A nanobody against a dopa 4,5-dioxygenase family protein

A glutamate stood out among the small alanines of one helix in the target, a protein of the dopa 4,5-dioxygenase family. Beyond that helix ran a loop of mixed charged and hydrophobic residues. Every structure and binding effect described here was predicted by computation, and none was measured.

Target: MDEEQCCTVLPVLDRDPDEGYPGSGSLGKNPTRNDRMTDTSPARDINPACIRYYHAHLYYEDAAGLAAARQLAEAAAARFELRVGRFHEKPVGPHPKWSCQLSFAPEHFGKIVPWLALNRGELDIFVHLGTDDDLFDHTQGVIWLGHSHPLDLSGFTADT

Starting nanobody: QVQLVESGGGLVQAGGSLRLSCTASGRSISDFPLAWFRQAPGKEREFLATVLWSDGSKYYMDSVKGRFTISRDKGKNTVYLQMDSLKPEDTAVYYCTAVLVTDGNNRYWGQGTQVTVSS

The predicted pose of the binder on its target:
Amino acid sequence: MDEEQCCTVLPVLDRDPDEGYPGSGSLGKNPTRNDRMTDTSPARDINPACIRYYHAHLYYEDAAGLAAARQLAEAAAARFELRVGRFHEKPVGPHPKWSCQLSFAPEHFGKIVPWLALNRGELDIFVHLGTDDDLFDHTQGVIWLGHSHPLDLSGFTADT
Amino acid sequence: QVQLVESGGGLVQAGGSLRLSCTASGRSISDFPLAWFRQAPGKEREFLATVLWSDGSKYYMDSVKGRFTISRDKGKNTVYLQMDSLKPEDTAVYYCTAVLVTDGNNRYWGQGTQVTVSS
Repeated sequence: MDEEQCCTVLPVLDRDPDEGYPGSGSLGKNPTRNDRMTDTSPARDINPACIRYYHAHLYYEDAAGLAAARQLAEAAAARFELRVGRFHEKPVGPHPKWSCQLSFAPEHFGKIVPWLALNRGELDIFVHLGTDDDLFDHTQGVIWLGHSHPLDLSGFTADT
Repeated sequence: QVQLVESGGGLVQAGGSLRLSCTASGRSISDFPLAWFRQAPGKEREFLATVLWSDGSKYYMDSVKGRFTISRDKGKNTVYLQMDSLKPEDTAVYYCTAVLVTDGNNRYWGQGTQVTVSS
């Protein structure tokens, strides 16, 4: 059945989140990191249960955009269980624009994210996973509603 | 802190009308979004309508659009839900809710008011 087959392949990641799962404890199932030579390896099946939360960052860059973002955040907070962060009027952290963070639990993703997509107007929204790996969350674990924007990732790299 | 008290529920025949009230105390209703939800027996609580704090814009779930009207009276610190053309499937407990974003995103619920629509 075509429907049963369409969602089984995910990109191979440079960093395997399962390296932090000693519960697999099986000898020989976690060989050396050199076994990642198979970047063309079979599809991964990372369980979404590893996602602990989501953030959605409403992007804006001027007073009109801020007003639209306040309206969107207020409407979302009235409808859904989520937290509304501060409305920044300067770039903060990795974000290239002014922003406001919405935070919500995974069980609300399927209601909140489609609603944001339909009601954002001209606002761009940066959605990312919340896992134990911040760099992954801001590189691989991302969903853009509207245009994507380069992030400042310098605060997440292990080499800094 | 805010407290919300709903009133105006009751028994009404199909096609009839009711007006629900939600009176807030502790904070002005001009300071935060207010919404109406309902919960039918054995079902999840569902969003009905909201009036936004920032510009007074109103939003309704599709099944009640055109039949229900949300409004507010700042002088009485009260939000209303006018329900017209009521149907038996509108039978539920109706709740008023507020989210105080500046108070750590706390959500406050009233105790609810029963609406029963007989056929």

Residues were numbered sequentially along each chain, without an antibody scheme. Each mutant was built on and compared with the reference, the best design up to that point. The first reference was the starting nanobody, which had no reliably modelled binding position.

1. S54G/D55P/V101M/N105H, in CDR2 and CDR3, was predicted to be damaging. Neither this mutant nor the starting nanobody settled convincingly on the target, so contacts offered no explanation. The substitutions were dropped.

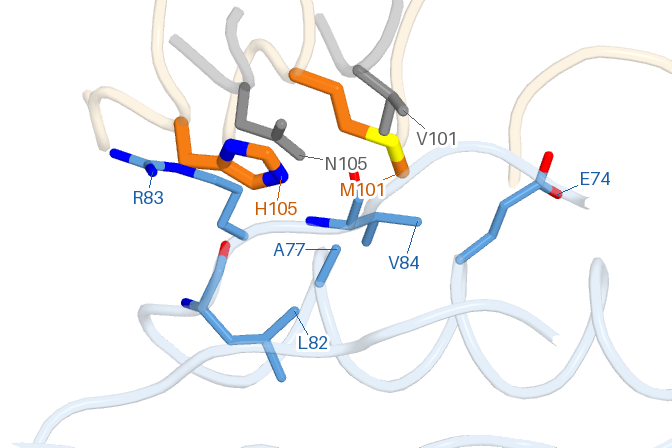
N105H and V101M near target E74, A77, L82, R83 and V84, with old side chains in gray, new ones in orange and target residues in blue. Dashes in these pictures mark polar contacts in a single prediction; the description keeps to bonds found in a majority of the models.

2. P33T, in CDR1, was computed to be highly favorable. A defined complex appeared, in which T33 hydrogen-bonded to target E74 and lay against A78 on the helix. Threonine supplies a hydroxyl and a backbone NH that proline lacks, and it frees the backbone from the ring, so both bonding and loop shape may have contributed. This mutant became the reference.

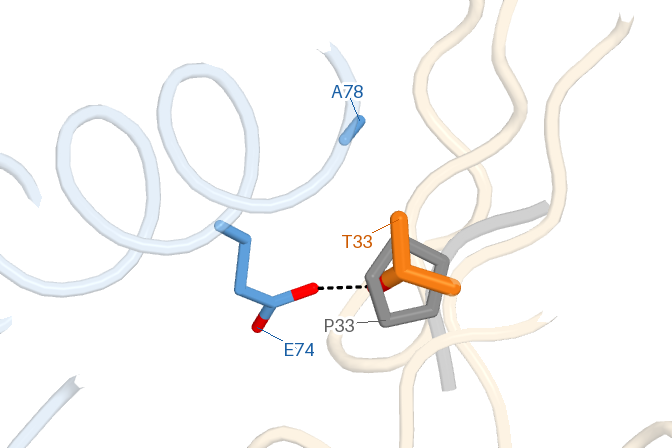
P33T with target E74 and A78.

3. W53K, in CDR2, was predicted to be advantageous and was carried forward. Tryptophan had rested against target E74 while its backbone hydrogen-bonded to that residue. Lysine kept only the backbone bond and formed no salt bridge. The gain may have come from removing a bulky ring beside a carboxylate, which generally prefers polar surroundings.

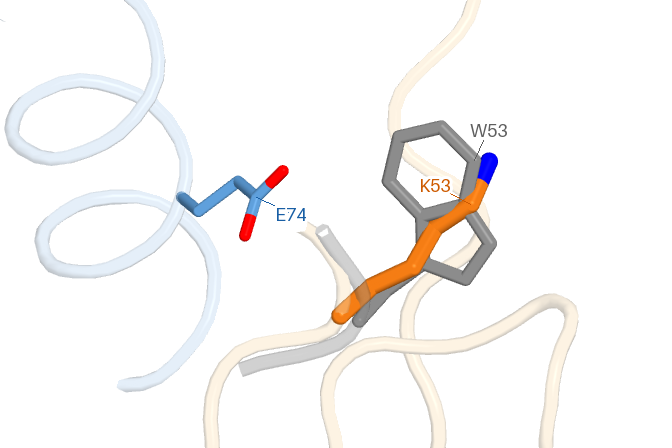
W53K beside target E74.

4. For T33D/D55T/S57R/D103E, the prediction was severely damaging, and the reference stood. No dependable complex remained. In the reference, T33 had hydrogen-bonded to target E74 and D55 to Q71, while S57 and D103 only grazed the target. An aspartate at 33 could have repelled E74, although its effect was not separated from the others.

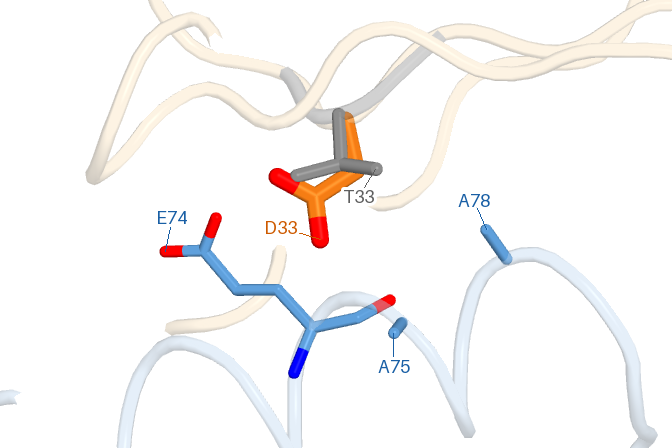
T33D laid onto the earlier design's pose, near target E74, A75 and A78.

5. V101I, in CDR3, was predicted to be tolerated, with essentially no change. Valine had contacted target E74 and V84, whereas isoleucine lay against V84 alone. Either branched hydrophobic side chain seemed to suit this spot, and the reference kept valine.

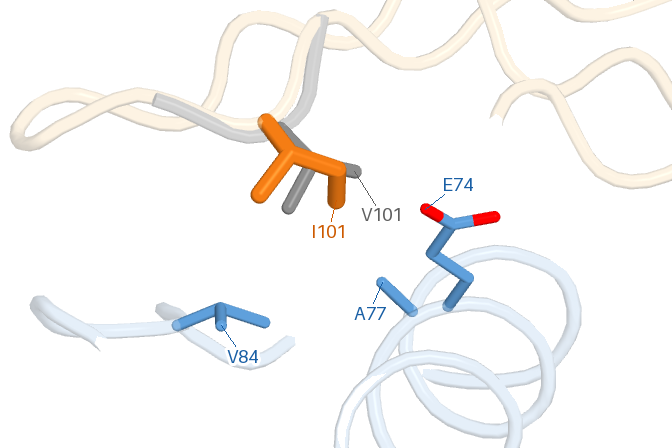
V101I near target E74, A77 and V84, with the old binder laid onto the new pose.

6. V101I/T102G/G104D/N105T, all in CDR3, was computed to be favorable and became the reference. D104 formed a salt bridge with target R83, which glycine had only brushed. T105 stayed against R83 but hydrogen-bonded to the backbone of V84, where asparagine had bonded to that of L82. I101 contacted E74 and V84, position 102 remained peripheral, and binder S54 gained contact with R70. Since V101I alone had been neutral, the new charge pair was a plausible source of the gain, though it was not isolated.

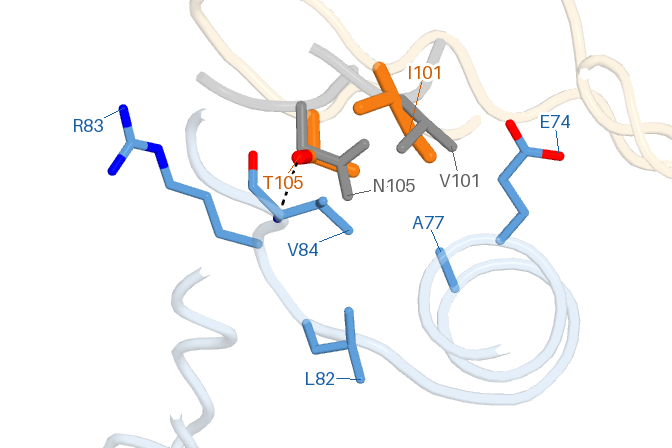
N105T and V101I with target E74, A77, L82, R83 and V84.

7. I101V/G102T/D104G/N106E was computed to be unfavorable and was set aside. Without the carboxylate at 104, the salt bridge to target R83 vanished. Binder S54 also left R70, and binder R107 lost its hydrogen bond to the A78 backbone. Position 101 kept its partners, and 106 had no lasting contact in either design. The result was consistent with a useful role for D104, without proving one.

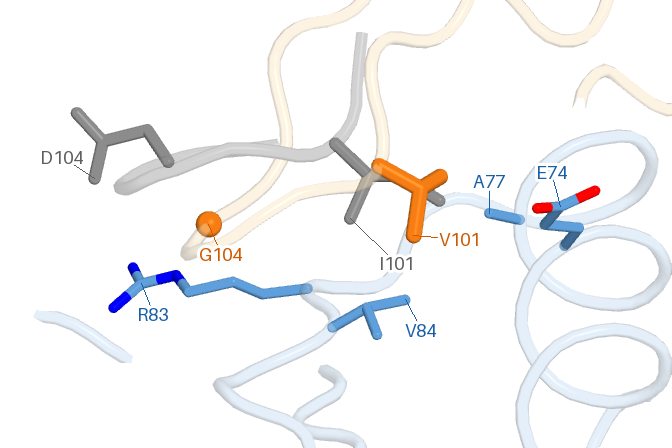
I101V and D104G near target E74, A77, R83 and V84.

8. T33M/S57V/D103Y/R107W was predicted to be very damaging and was discarded. The mutant had no convincing position on the target. T33, S57 and D103 had made only light contact in the reference, but R107, in CDR3, had hydrogen-bonded to the backbone of target A77, A78 and F80. Arginine can donate to several carbonyls at a helix end, which tryptophan cannot match. That was a likely cause, though the other substitutions could have shared the blame.

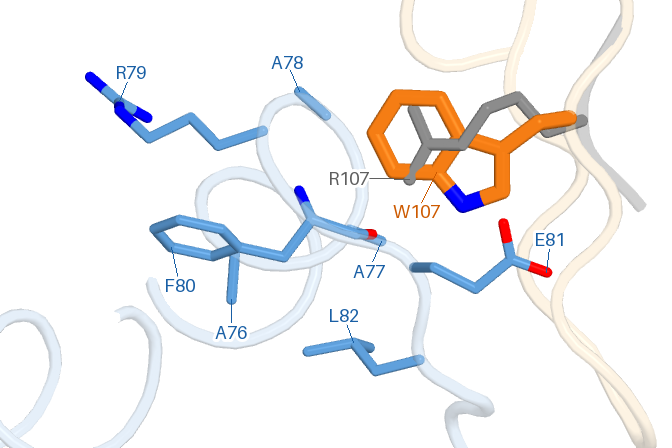
R107W laid onto the earlier design's pose, beside target residues A76 through L82.

9. The computed effect of T33P/K53S/G102T/N106P was strongly unfavorable, leaving the reference in place. P33 lay against target E74, and S53 added a hydrogen bond to E74 while keeping the backbone one. Positions 102 and 106 remained marginal, and binder S54 lost contact with R70. These changes hardly explained so large a loss, and the prolines may have constrained their loops.

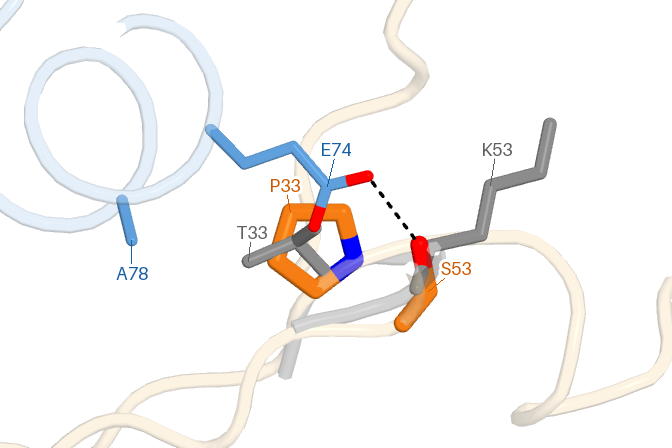
T33P and K53S with target E74 and A78.

10. T50I, in CDR2, was predicted to be damaging and was not kept. Threonine had sat against target A78, and isoleucine reached both A78 and A75. The added hydrophobic contact did not account for the loss. Perhaps the larger side chain crowded the helix, or the hydroxyl had supported the binder's own structure.

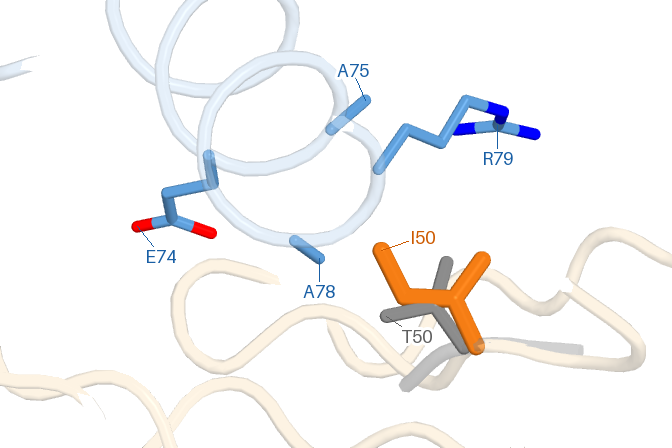
T50I near target E74, A75, A78 and R79.

11. L52N, also in CDR2, was computed to be highly unfavorable. Leucine had nestled against target Q71, E74 and A75, all of which asparagine only skimmed. The helix presents an alanine methyl group and the aliphatic stems of polar residues here, a surface that a short amide presumably covered poorly. Leucine was retained.

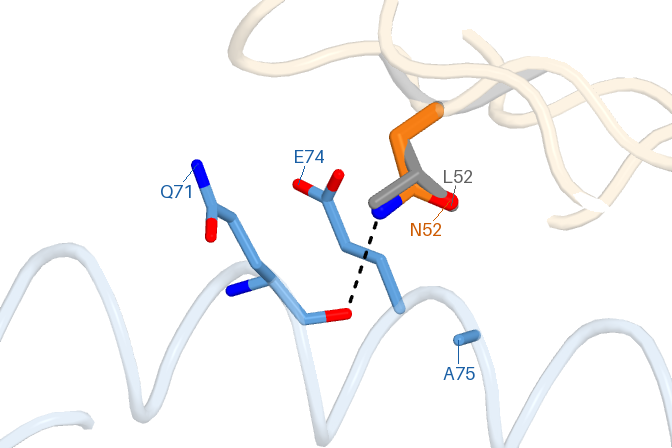
L52N near target Q71, E74 and A75, with the old binder laid onto the new pose.

12. K53G was predicted to be tolerated, neither better nor worse. The backbone hydrogen bond to target E74 survived removal of the side chain, and binder T33 settled against A78. Lysine's charge therefore seemed dispensable, suggesting that W53K had helped mainly by removing tryptophan. The reference kept K53.

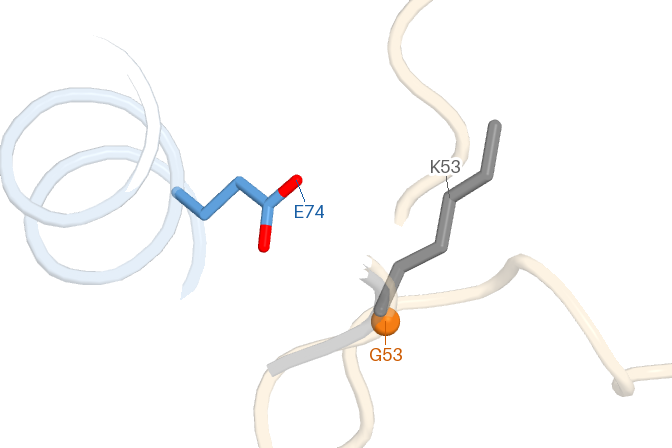
K53G beside target E74.

13. T105M was computed to be unfavorable and was rejected. Methionine lay against target R83 and V84 but gave up threonine's hydrogen bond to the V84 backbone. The neighboring salt bridge between binder D104 and R83 also disappeared. A small polar residue apparently organized this part of CDR3 better than a long hydrophobic one.

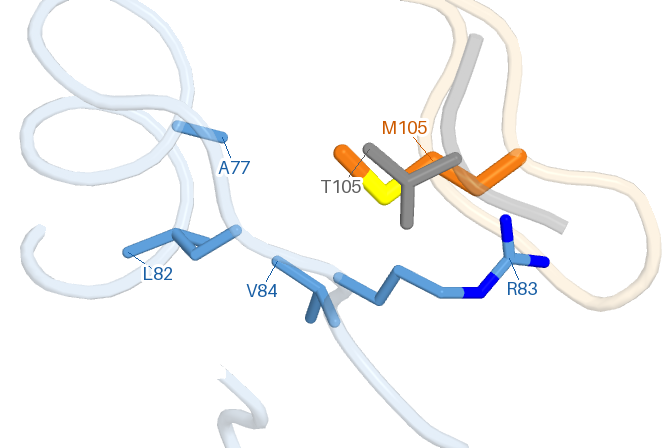
T105M with target A77, L82, R83 and V84.

14. K53R/S54N/D104Y/T105Y was predicted to be severely damaging and went no further. R53 formed a salt bridge with target E74, N54 and binder Y59 hydrogen-bonded to Q71, and Y105 bonded to the L82 backbone. However, position 54 lost serine's side-chain bond to E74 and its contact with R70. Y104 abandoned R83, and the bond from 105 to V84 was gone. The new contacts seemed poor compensation, but no single substitution could be blamed.

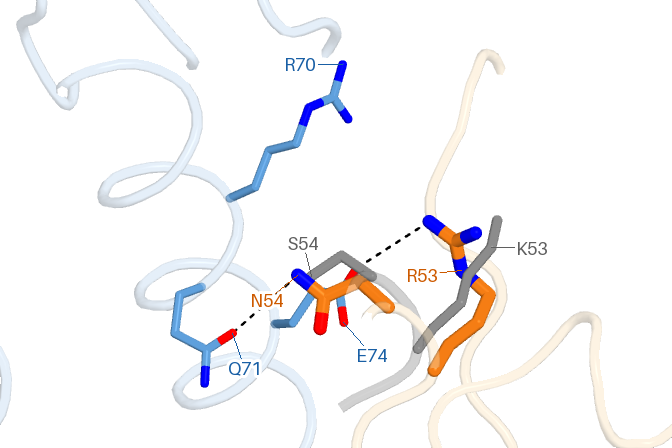
S54N and K53R with target R70, Q71 and E74.

15. T33P alone was computed to be strongly unfavorable, so threonine stayed. In this reference T33 only grazed target E74 and A78, while proline grazed just E74, and binder S54 again lost R70. So large an effect from so light a contact pointed to loop conformation. This substitution could also have accounted for the loss in mutant 9.

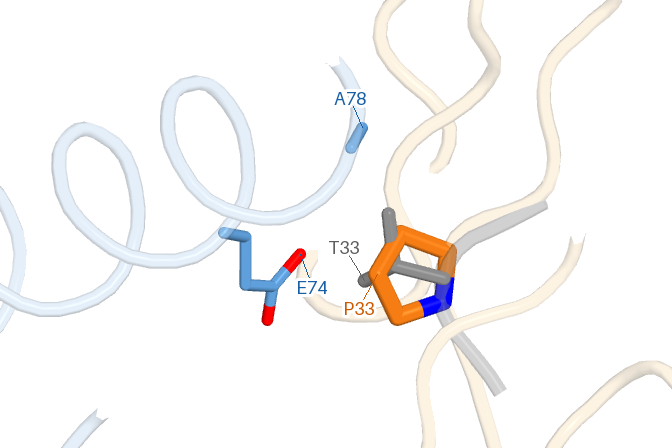
T33P near target E74 and A78.

16. For K53E/K58T/I101V/G102T, the prediction was damaging, and the reference was unchanged. E53 formed a salt bridge with target R70 but brought a negative charge close to E74, in place of the backbone bond. V101 contacted V84 without E74, T102 brushed G85, and position 58 made no persistent contact. Repulsion from E74 was a reasonable explanation, though it was not tested alone.

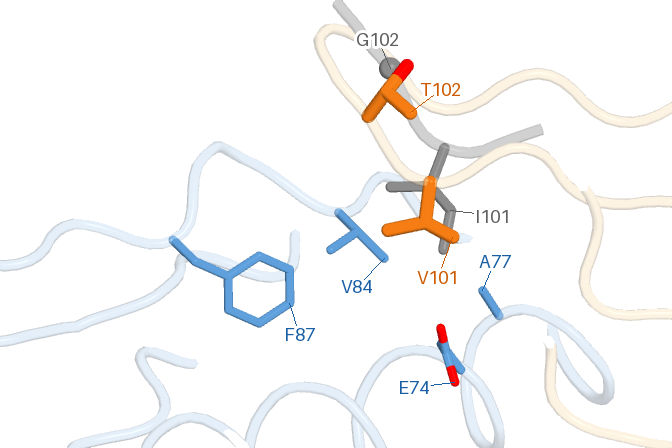
I101V and G102T near target E74, A77, V84 and F87.

The best design was mutant 6, which carried P33T/W53K/V101I/T102G/G104D/N105T relative to the start. Its interface was modelled with confidence, and its predicted binding was far better than that of the starting nanobody.

Final nanobody: QVQLVESGGGLVQAGGSLRLSCTASGRSISDFTLAWFRQAPGKEREFLATVLKSDGSKYYMDSVKGRFTISRDKGKNTVYLQMDSLKPEDTAVYYCTAVLIGDDTNRYWGQGTQVTVSS

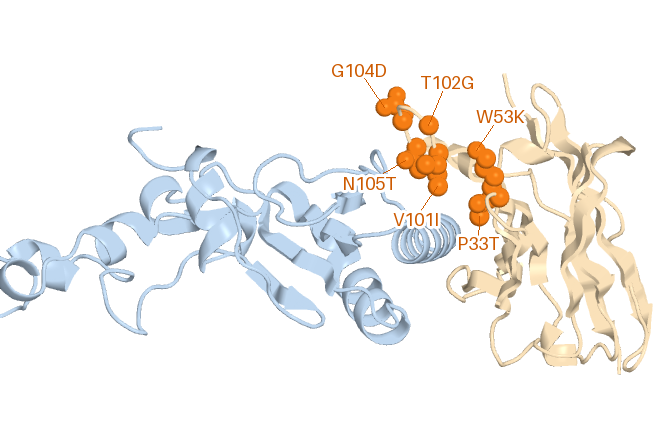
The whole final complex, with the target in pale blue, the binder in pale orange and side chains that differ from the start as orange spheres.

On the target helix, the predictions favored hydrophobic cover around a hydrogen-bonded E74. The binder supplied leucine at 52 against Q71, E74 and A75, and a compact threonine at 50 against A78. The backbone at 53 and serine at 54 bonded to E74, D55 bonded to Q71, and threonine at 33 was much preferred to proline. Toward the helix end and the loop, the favored design placed V99 on A77, a branched hydrophobic residue at 101 on V84, aspartate at 104 opposite R83, and threonine at 105 and arginine at 107 on the target backbone. Framework F37 and F47 against R79, and E44 paired with K111, completed the modelled interface but were never varied.

Single substitutions argued against proline at 33, isoleucine at 50, asparagine at 52, tryptophan at 53 and methionine at 105. Combined mutants cautioned, less firmly, against acidic side chains near target E74 and against replacing binder S54, D104 or R107.